Target, a DNA mimic protein DMP19 C-terminal domain-containing protein from Propionibacteriaceae: MSDIDKIWNRAASGDGGEQGDEALAALLLFHGTVMNGGLVNALEVLDEEQIASAVEGYRFFGFDDAAALIVETQVELEDDADPEELEESKDGEFFDLIDDDETVYEALERKLADDPAAFAPIG

Starting design, a 66-residue minibinder: RRYYEYPPEIQLFMQTPSPGPGELPEEVKALKKEGYELNRSGKYEEAEAVLREALAKYLAWLEAQQ

Predicted starting complex, target first:
Amino acid sequence: MSDIDKIWNRAASGDGGEQGDEALAALLLFHGTVMNGGLVNALEVLDEEQIASAVEGYRFFGFDDAAALIVETQVELEDDADPEELEESKDGEFFDLIDDDETVYEALERKLADDPAAFAPIG
Amino acid sequence: RRYYEYPPEIQLFMQTPSPGPGELPEEVKALKKEGYELNRSGKYEEAEAVLREALAKYLAWLEAQQ
Repeated sequence: MSDIDKIWNRAASGDGGEQGDEALAALLLFHGTVMNGGLVNALEVLDEEQIASAVEGYRFFGFDDAAALIVETQVELEDDADPEELEESKDGEFFDLIDDDETVYEALERKLADDPAAFAPIG
Repeated sequence: RRYYEYPPEIQLFMQTPSPGPGELPEEVKALKKEGYELNRSGKYEEAEAVLREALAKYLAWLEAQQ
């Protein structure tokens, strides 16, 4: 099993401890929720801390457009926008940016290559 | 609300990122992606069947690694 796979699996279990590990764990929780129910659903079922941590996680891995979309959609929901209308537009926009696990895995691969110290040692 | 309630093991498989996707068989990755697409299209029974096949193949692959 590669070091990337070990870091991925460790974060999915909530383990690790460095900034990159925490960013990945927060992102993966949000990602799984979005893959299951869409962006608007994720914003309705996750708490504010989980959402804020996910936004920082997406930014850490270079997904600035996804992070911006999450914040924009969160603000629109707080301003009483109709969730069904947002779901029809915002979910599609999010899936255009990130539609499976591989997109996230490739970002982890790049970040690990660029900043390996951001992740706890494999041990 | 806007998502279907799958059996717990399928729900967990969907919500938990695939363990070790870099070594995961292409067939398992393709089936999981197909399951996500069917789920987004509201084809829940088809999505469940495809995801159960993906999970079964994933578990068989894990066992073979030992």

The site is largely helical. A binder loop lies across the target's Asp5, Trp8, Asn9 and Tyr105. The binder's first helix meets target Gly32 and Asn36, while its second faces target Met35, Phe95 and an acidic stretch beginning at Asp99.

All structures and binding outcomes here are computed, and none has been measured. Each candidate edits the binder and is compared with the parent sequence, the best design so far.

## Candidate 1

Problem: N39L, good idea or bad idea for binding?

Solution: Bad idea; predicted binding drops. Asn39, in the binder's second helix, hydrogen-bonds to the backbone of target Asn36. Leucine's side chain cannot, which may be why no reliable complex emerges.

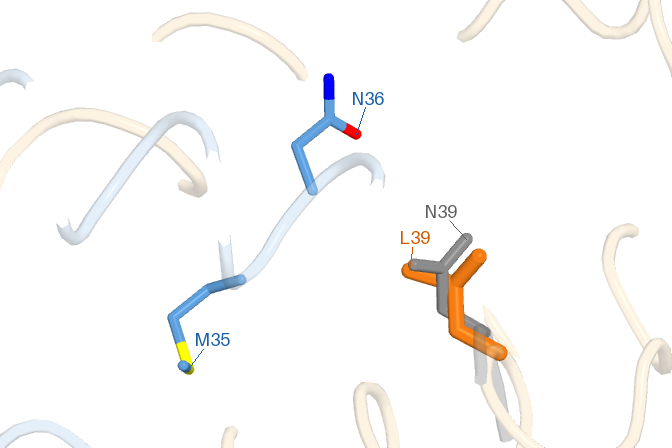
N39L laid onto the parent pose near target Met35 and Asn36, with the old side chain gray, the new one orange and target residues blue. Dashes in these pictures mark polar contacts in a single prediction; only those that persist from model to model count as bonds in the text.

## Candidate 2

Problem: Briefly, K33E and binding?

Solution: It impairs predicted binding. Binder Lys33 forms salt bridges with target Asp99 and Asp100. The variant's placement is uncertain, but glutamate would likely turn that attraction into repulsion.

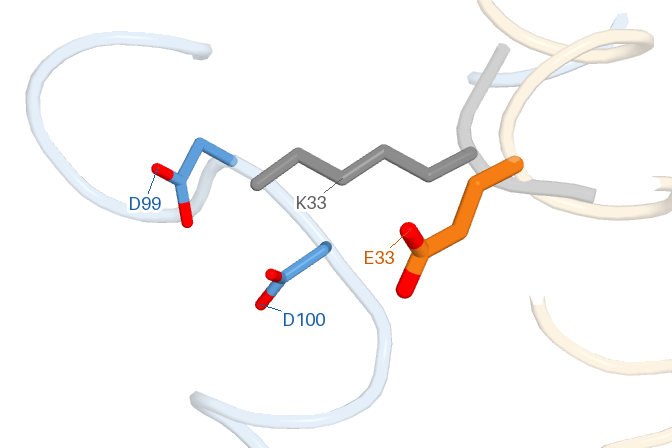
K33E beside target Asp99 and Asp100.

## Candidate 3

Problem: Is P17L/P19V/E23A/Y36F worse at binding than the parent sequence?

Solution: Yes, it is predicted to be worse. In the parent, binder Pro17 rests against target Trp8 and Leu28, and binder Glu23 hydrogen-bonds to the target's N-terminal backbone. Removing two prolines may loosen the loop, but the docking is unclear and no edit can be singled out.

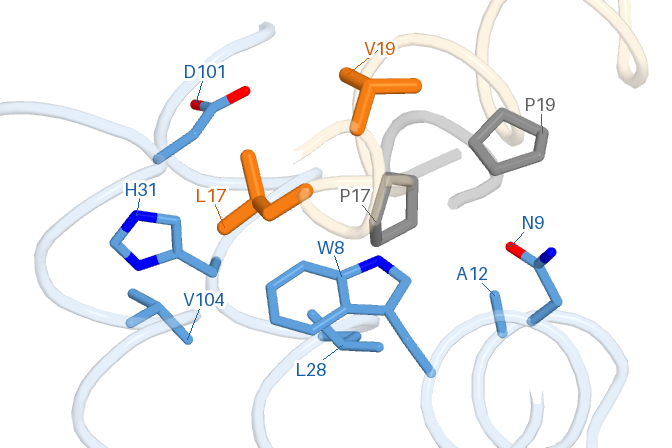
P17L and P19V near target Trp8, Asn9 and Leu28.

## Candidate 4

Problem: Is R2M/Q15F/S18Q/E23R a good idea or a bad one?

Solution: A bad one; modelled binding falls, with no dependable bound structure. Methionine cannot keep binder Arg2's salt bridges to target Glu44 and Glu87, and binder Ser18's hydrogen bond to target Asp101 is also at risk. Any of the four edits could contribute.

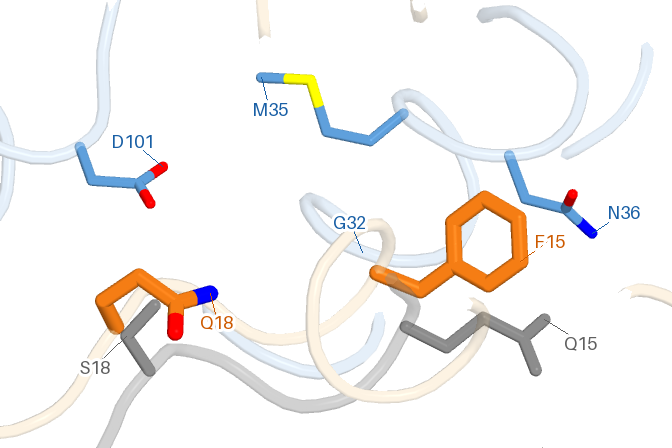
Q15F and S18Q near target Gly32, Asn36 and Asp101.

## Candidate 5

Problem: What does R40F do to binding?

Solution: It has essentially no predicted effect. Binder Arg40 leans on target Phe95; phenylalanine keeps that contact and also reaches target Met35, Gly38 and Asp91. The broader packing brings no evident gain, so arginine stays.

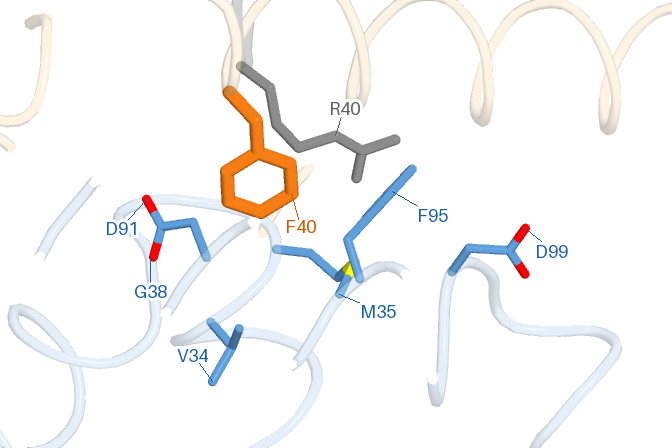
R40F among target Met35, Gly38, Asp91 and Phe95.

## Candidate 6

Problem: Does R2Q/P19V/E23D/Y36W bind worse than the parent sequence?

Solution: Yes, by prediction, and where it sits is uncertain. Glutamine lacks the charge behind binder Arg2's salt bridges, and tryptophan may crowd the spot where binder Tyr36 meets target Met35. Neither explanation is tested alone.

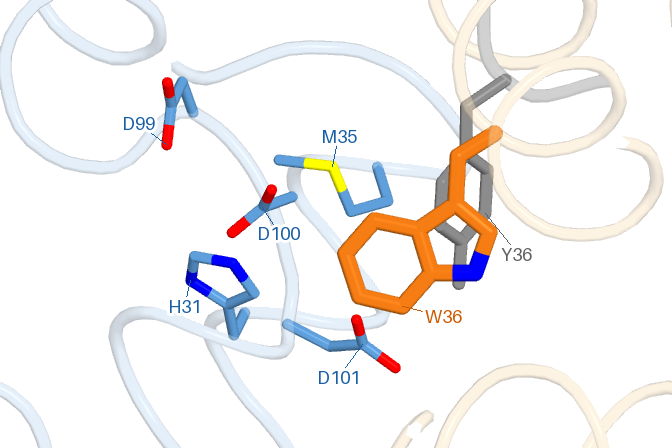
Y36W near target His31, Met35 and Asp101.

## Candidate 7

Problem: Y3H/M14F/P17E/Y36G, good idea or bad idea?

Solution: Neither, really; predicted binding holds steady and the parent sequence stays. Binder Phe14 picks up target Met35 as Gly36 gives it up, a possible compensation. Binder Glu17 trades proline's packing for a backbone hydrogen bond to target Trp8, while binder His3 loses touch with target Asn41.

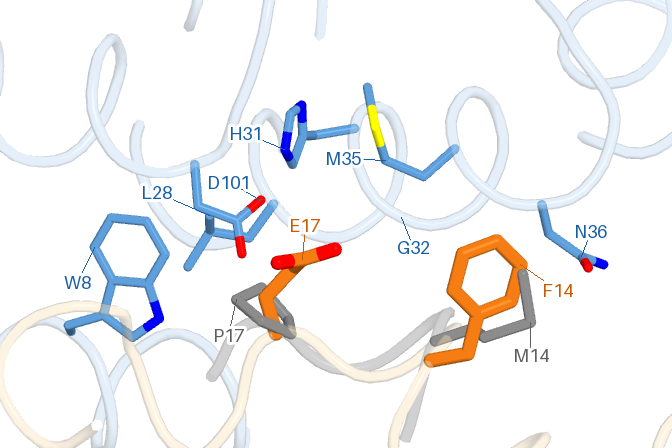
P17E and M14F near target Trp8, Leu28, Met35 and Asn36.

## Candidate 8

Problem: Briefly, K33A and binding?

Solution: It impairs computed binding, leaving no trustworthy pose. Alanine removes the salt bridges to target Asp99 and Asp100 without adding repulsion, suggesting that lysine itself helps in this parent.

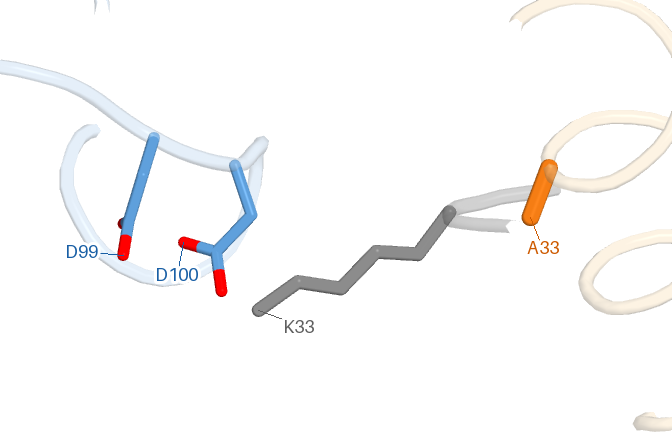
K33A beside target Asp99 and Asp100.

## Candidate 9

Problem: Is P19F a worse binder than the parent sequence?

Solution: Yes, it is expected to be worse. Binder Pro19 only grazes target Trp8 and Asn9, so lost contacts explain little. A bulky aromatic ring may disturb the loop, though there is no reliable model to confirm it.

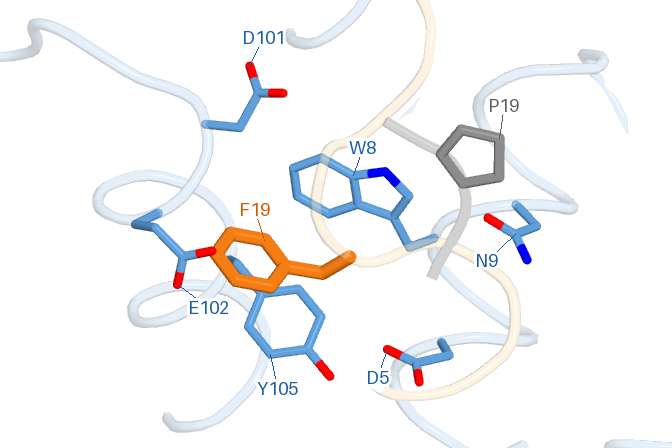
P19F laid onto the parent pose near target Trp8 and Asn9.

## Candidate 10

Problem: P21Y, good idea or bad idea for binding?

Solution: Good idea; predicted affinity rises sharply. In the binder's loop, Pro21 lies against target Trp8 and Tyr105. Tyrosine keeps both, extends to target Asp101 and Glu102, and hydrogen-bonds to Glu102's side chain and backbone, while its own backbone bonds to target Asp5. A ring tipped with a hydroxyl seems well matched to this aromatic patch with an acidic rim. P21Y is carried forward.

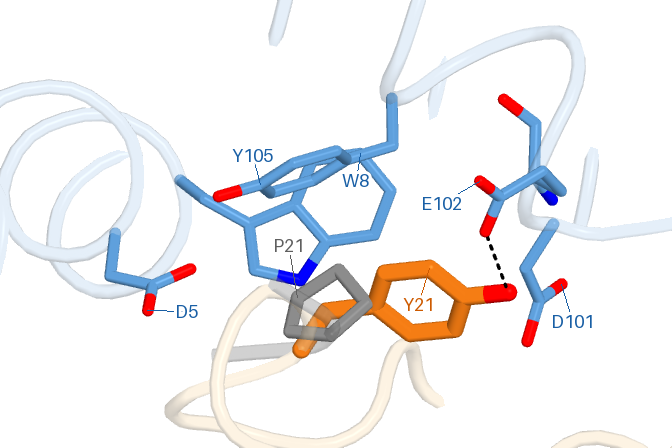
P21Y among target Asp5, Trp8, Asp101, Glu102 and Tyr105.

## Candidate 11

Problem: What does P19D do to binding?

Solution: It improves predicted binding and joins the parent sequence. Where binder Pro19 merely brushes target Asn9, aspartate settles against it. The closer fit or a freer backbone may be responsible, since no salt bridge appears.

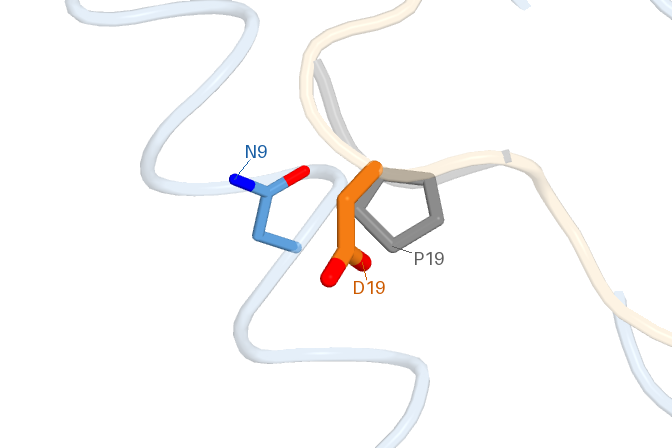
P19D beside target Asn9.

## Candidate 12

Problem: Is K29N worse at binding than the parent sequence?

Solution: Yes, it is predicted to be far worse. Lys29, in the binder's second helix, forms a salt bridge with target Glu102, also a partner of binder Tyr21. Losing that charge and reach plausibly explains why no convincing complex is found.

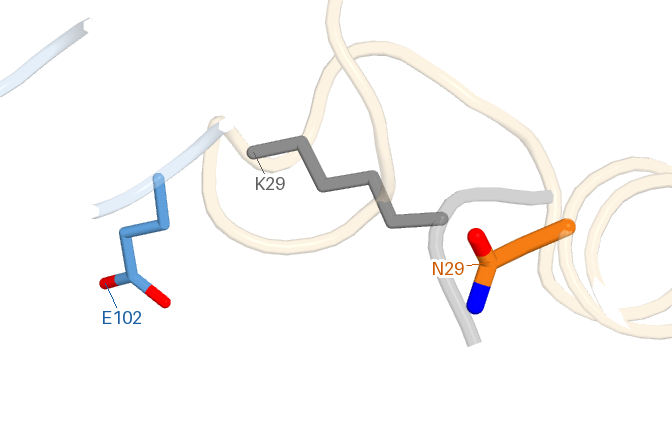
K29N beside target Glu102.

## Candidate 13

Problem: Is L12P/M14I/S18P/D19P a good idea or a bad one?

Solution: A bad one; modelled binding drops steeply. Binder Pro19 reverses the closer fit to target Asn9, and binder Gln15 slips off target Gly32, although binder Pro18 keeps the backbone bond to target Trp8. Proline at 12 may also distort the binder's first helix, but these effects cannot be separated.

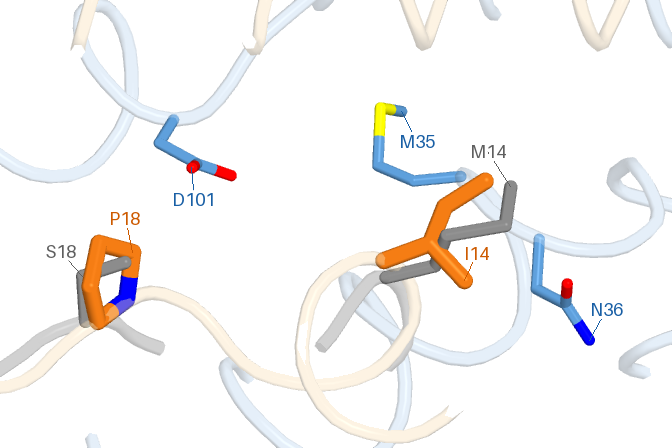
S18P and M14I near target Met35, Asn36 and Asp101.

## Candidate 14

Problem: Briefly, E23V and binding?

Solution: It greatly impairs predicted binding. Binder Glu23 sits near the similarly charged target Asp5, so removing it might seem helpful. Yet valine finds no lasting partner and the binder shifts position. The contacts do not explain the loss.

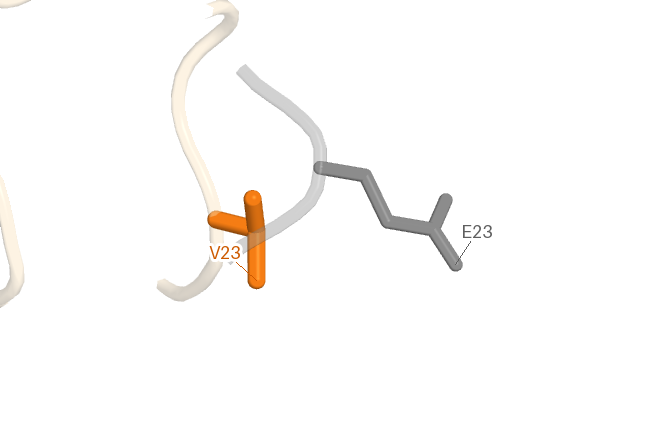
E23V with the old binder laid onto the new pose and no target residue close enough to draw.

## Candidate 15

Problem: Does D19R/G20A/E23S/K29E bind worse than the parent sequence?

Solution: Yes, much worse in the prediction. The binder moves, and its Arg19 pairs with target Glu102 and Glu109. Meanwhile, binder Lys29's bridge to Glu102 disappears, along with binder Gly20's backbone bond to target Asn9 and binder Gln15's packing. The new salt bridges apparently cannot make up for the old arrangement.

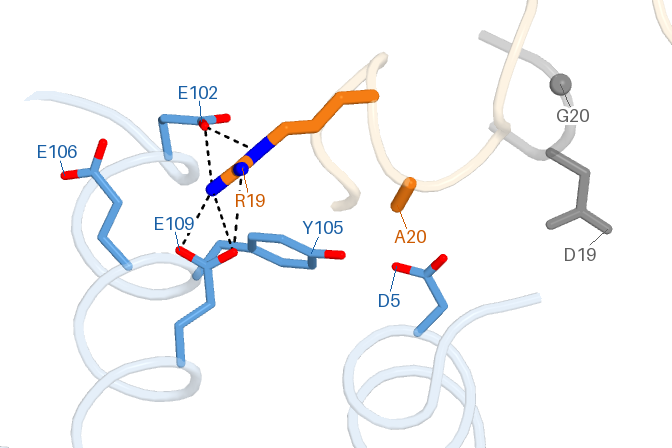
D19R and G20A near target Glu102, Tyr105 and Glu109, with the old binder laid onto the new pose.

## Candidate 16

Problem: Q15F, good idea or bad idea?

Solution: Bad idea; computed binding falls heavily. Gln15, in the binder's first helix, fits against target Gly32 and Asn36. The variant cannot be placed reliably, perhaps because a rigid, nonpolar ring is too bulky for this close, partly polar contact.

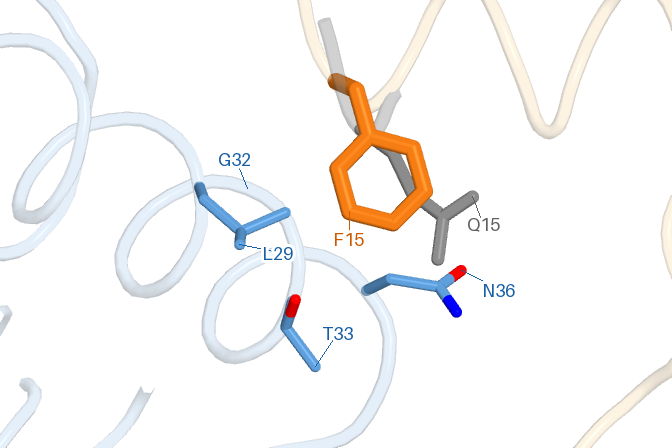
Q15F laid onto the parent pose near target Gly32, Thr33 and Asn36.

## Candidate 17

Problem: What does Q15E/D19L/K33N/Q65N do to binding?

Solution: It improves predicted binding, and all four edits are carried forward. Binder Glu15 keeps glutamine's packing and adds a hydrogen bond to target Asn36. Binder Leu19 still meets target Asn9, suggesting charge is unnecessary there, while binder Asn65 makes no lasting contact.

Binder Asn33 gives up the salt bridges to target Asp99 and Asp100, but binder Arg40 now pairs with Asp99, which may be why losing lysine is tolerated here. No single edit can take the credit.

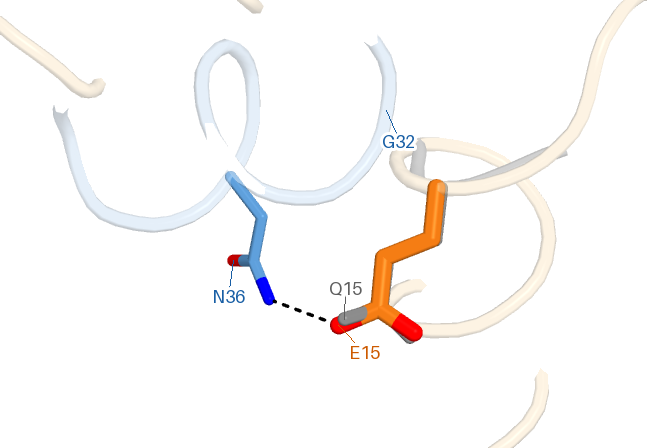
Q15E beside target Gly32 and Asn36.

## Candidate 18

Problem: Is E15F/L19S/Y36V/R40K worse at binding than the parent sequence?

Solution: Yes, it is predicted to be far worse, with no credible docked structure. The edits remove the side-chain hydrogen bonds from binder Glu15 to target Asn36 and from binder Tyr36 to target Asp101. Binder Phe15, damaging alone in an earlier parent, is a likely contributor.

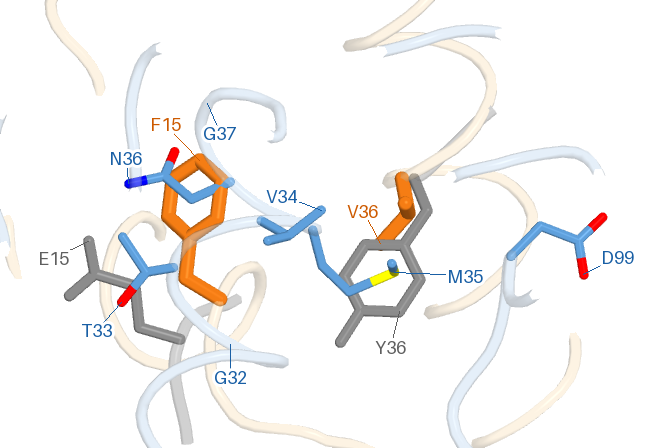
E15F and Y36V laid onto the parent pose near target Gly32, Met35 and Asn36.

## What the predictions favor

The best design is candidate 17, which differs from the start by Q15E/P19L/P21Y/K33N/Q65N and is predicted to bind far better, with a confidently modelled interface: RRYYEYPPEIQLFMETPSLGYGELPEEVKALKNEGYELNRSGKYEEAEAVLREALAKYLAWLEANQ

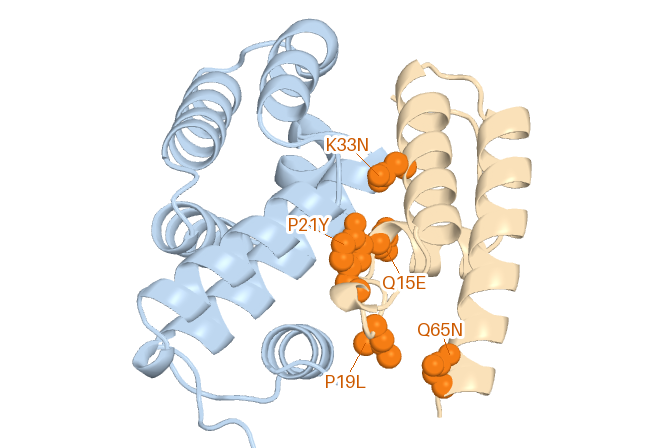
The final complex, with the target pale blue, the binder pale orange and side chains that differ from the start as orange spheres.

The clearest predicted preference is tyrosine at binder position 21, packing against target Trp8 and Tyr105 and hydrogen-bonding to Glu102. The neighboring binder loop supplies backbone hydrogen bonds, and its position 19 accepts aspartate or leucine against target Asn9. Around target Asn36, the models favor polar binder side chains: glutamate or glutamine at 15 and asparagine at 39.

The target's acidic stretch appears to want positive partners on the binder's second helix, notably Lys29, accompanied by Lys32 and either Lys33 or Arg40. The predictions argue against phenylalanine at binder position 15 or 19, valine at 23, leucine at 39, and removing or reversing those positive charges without a replacement.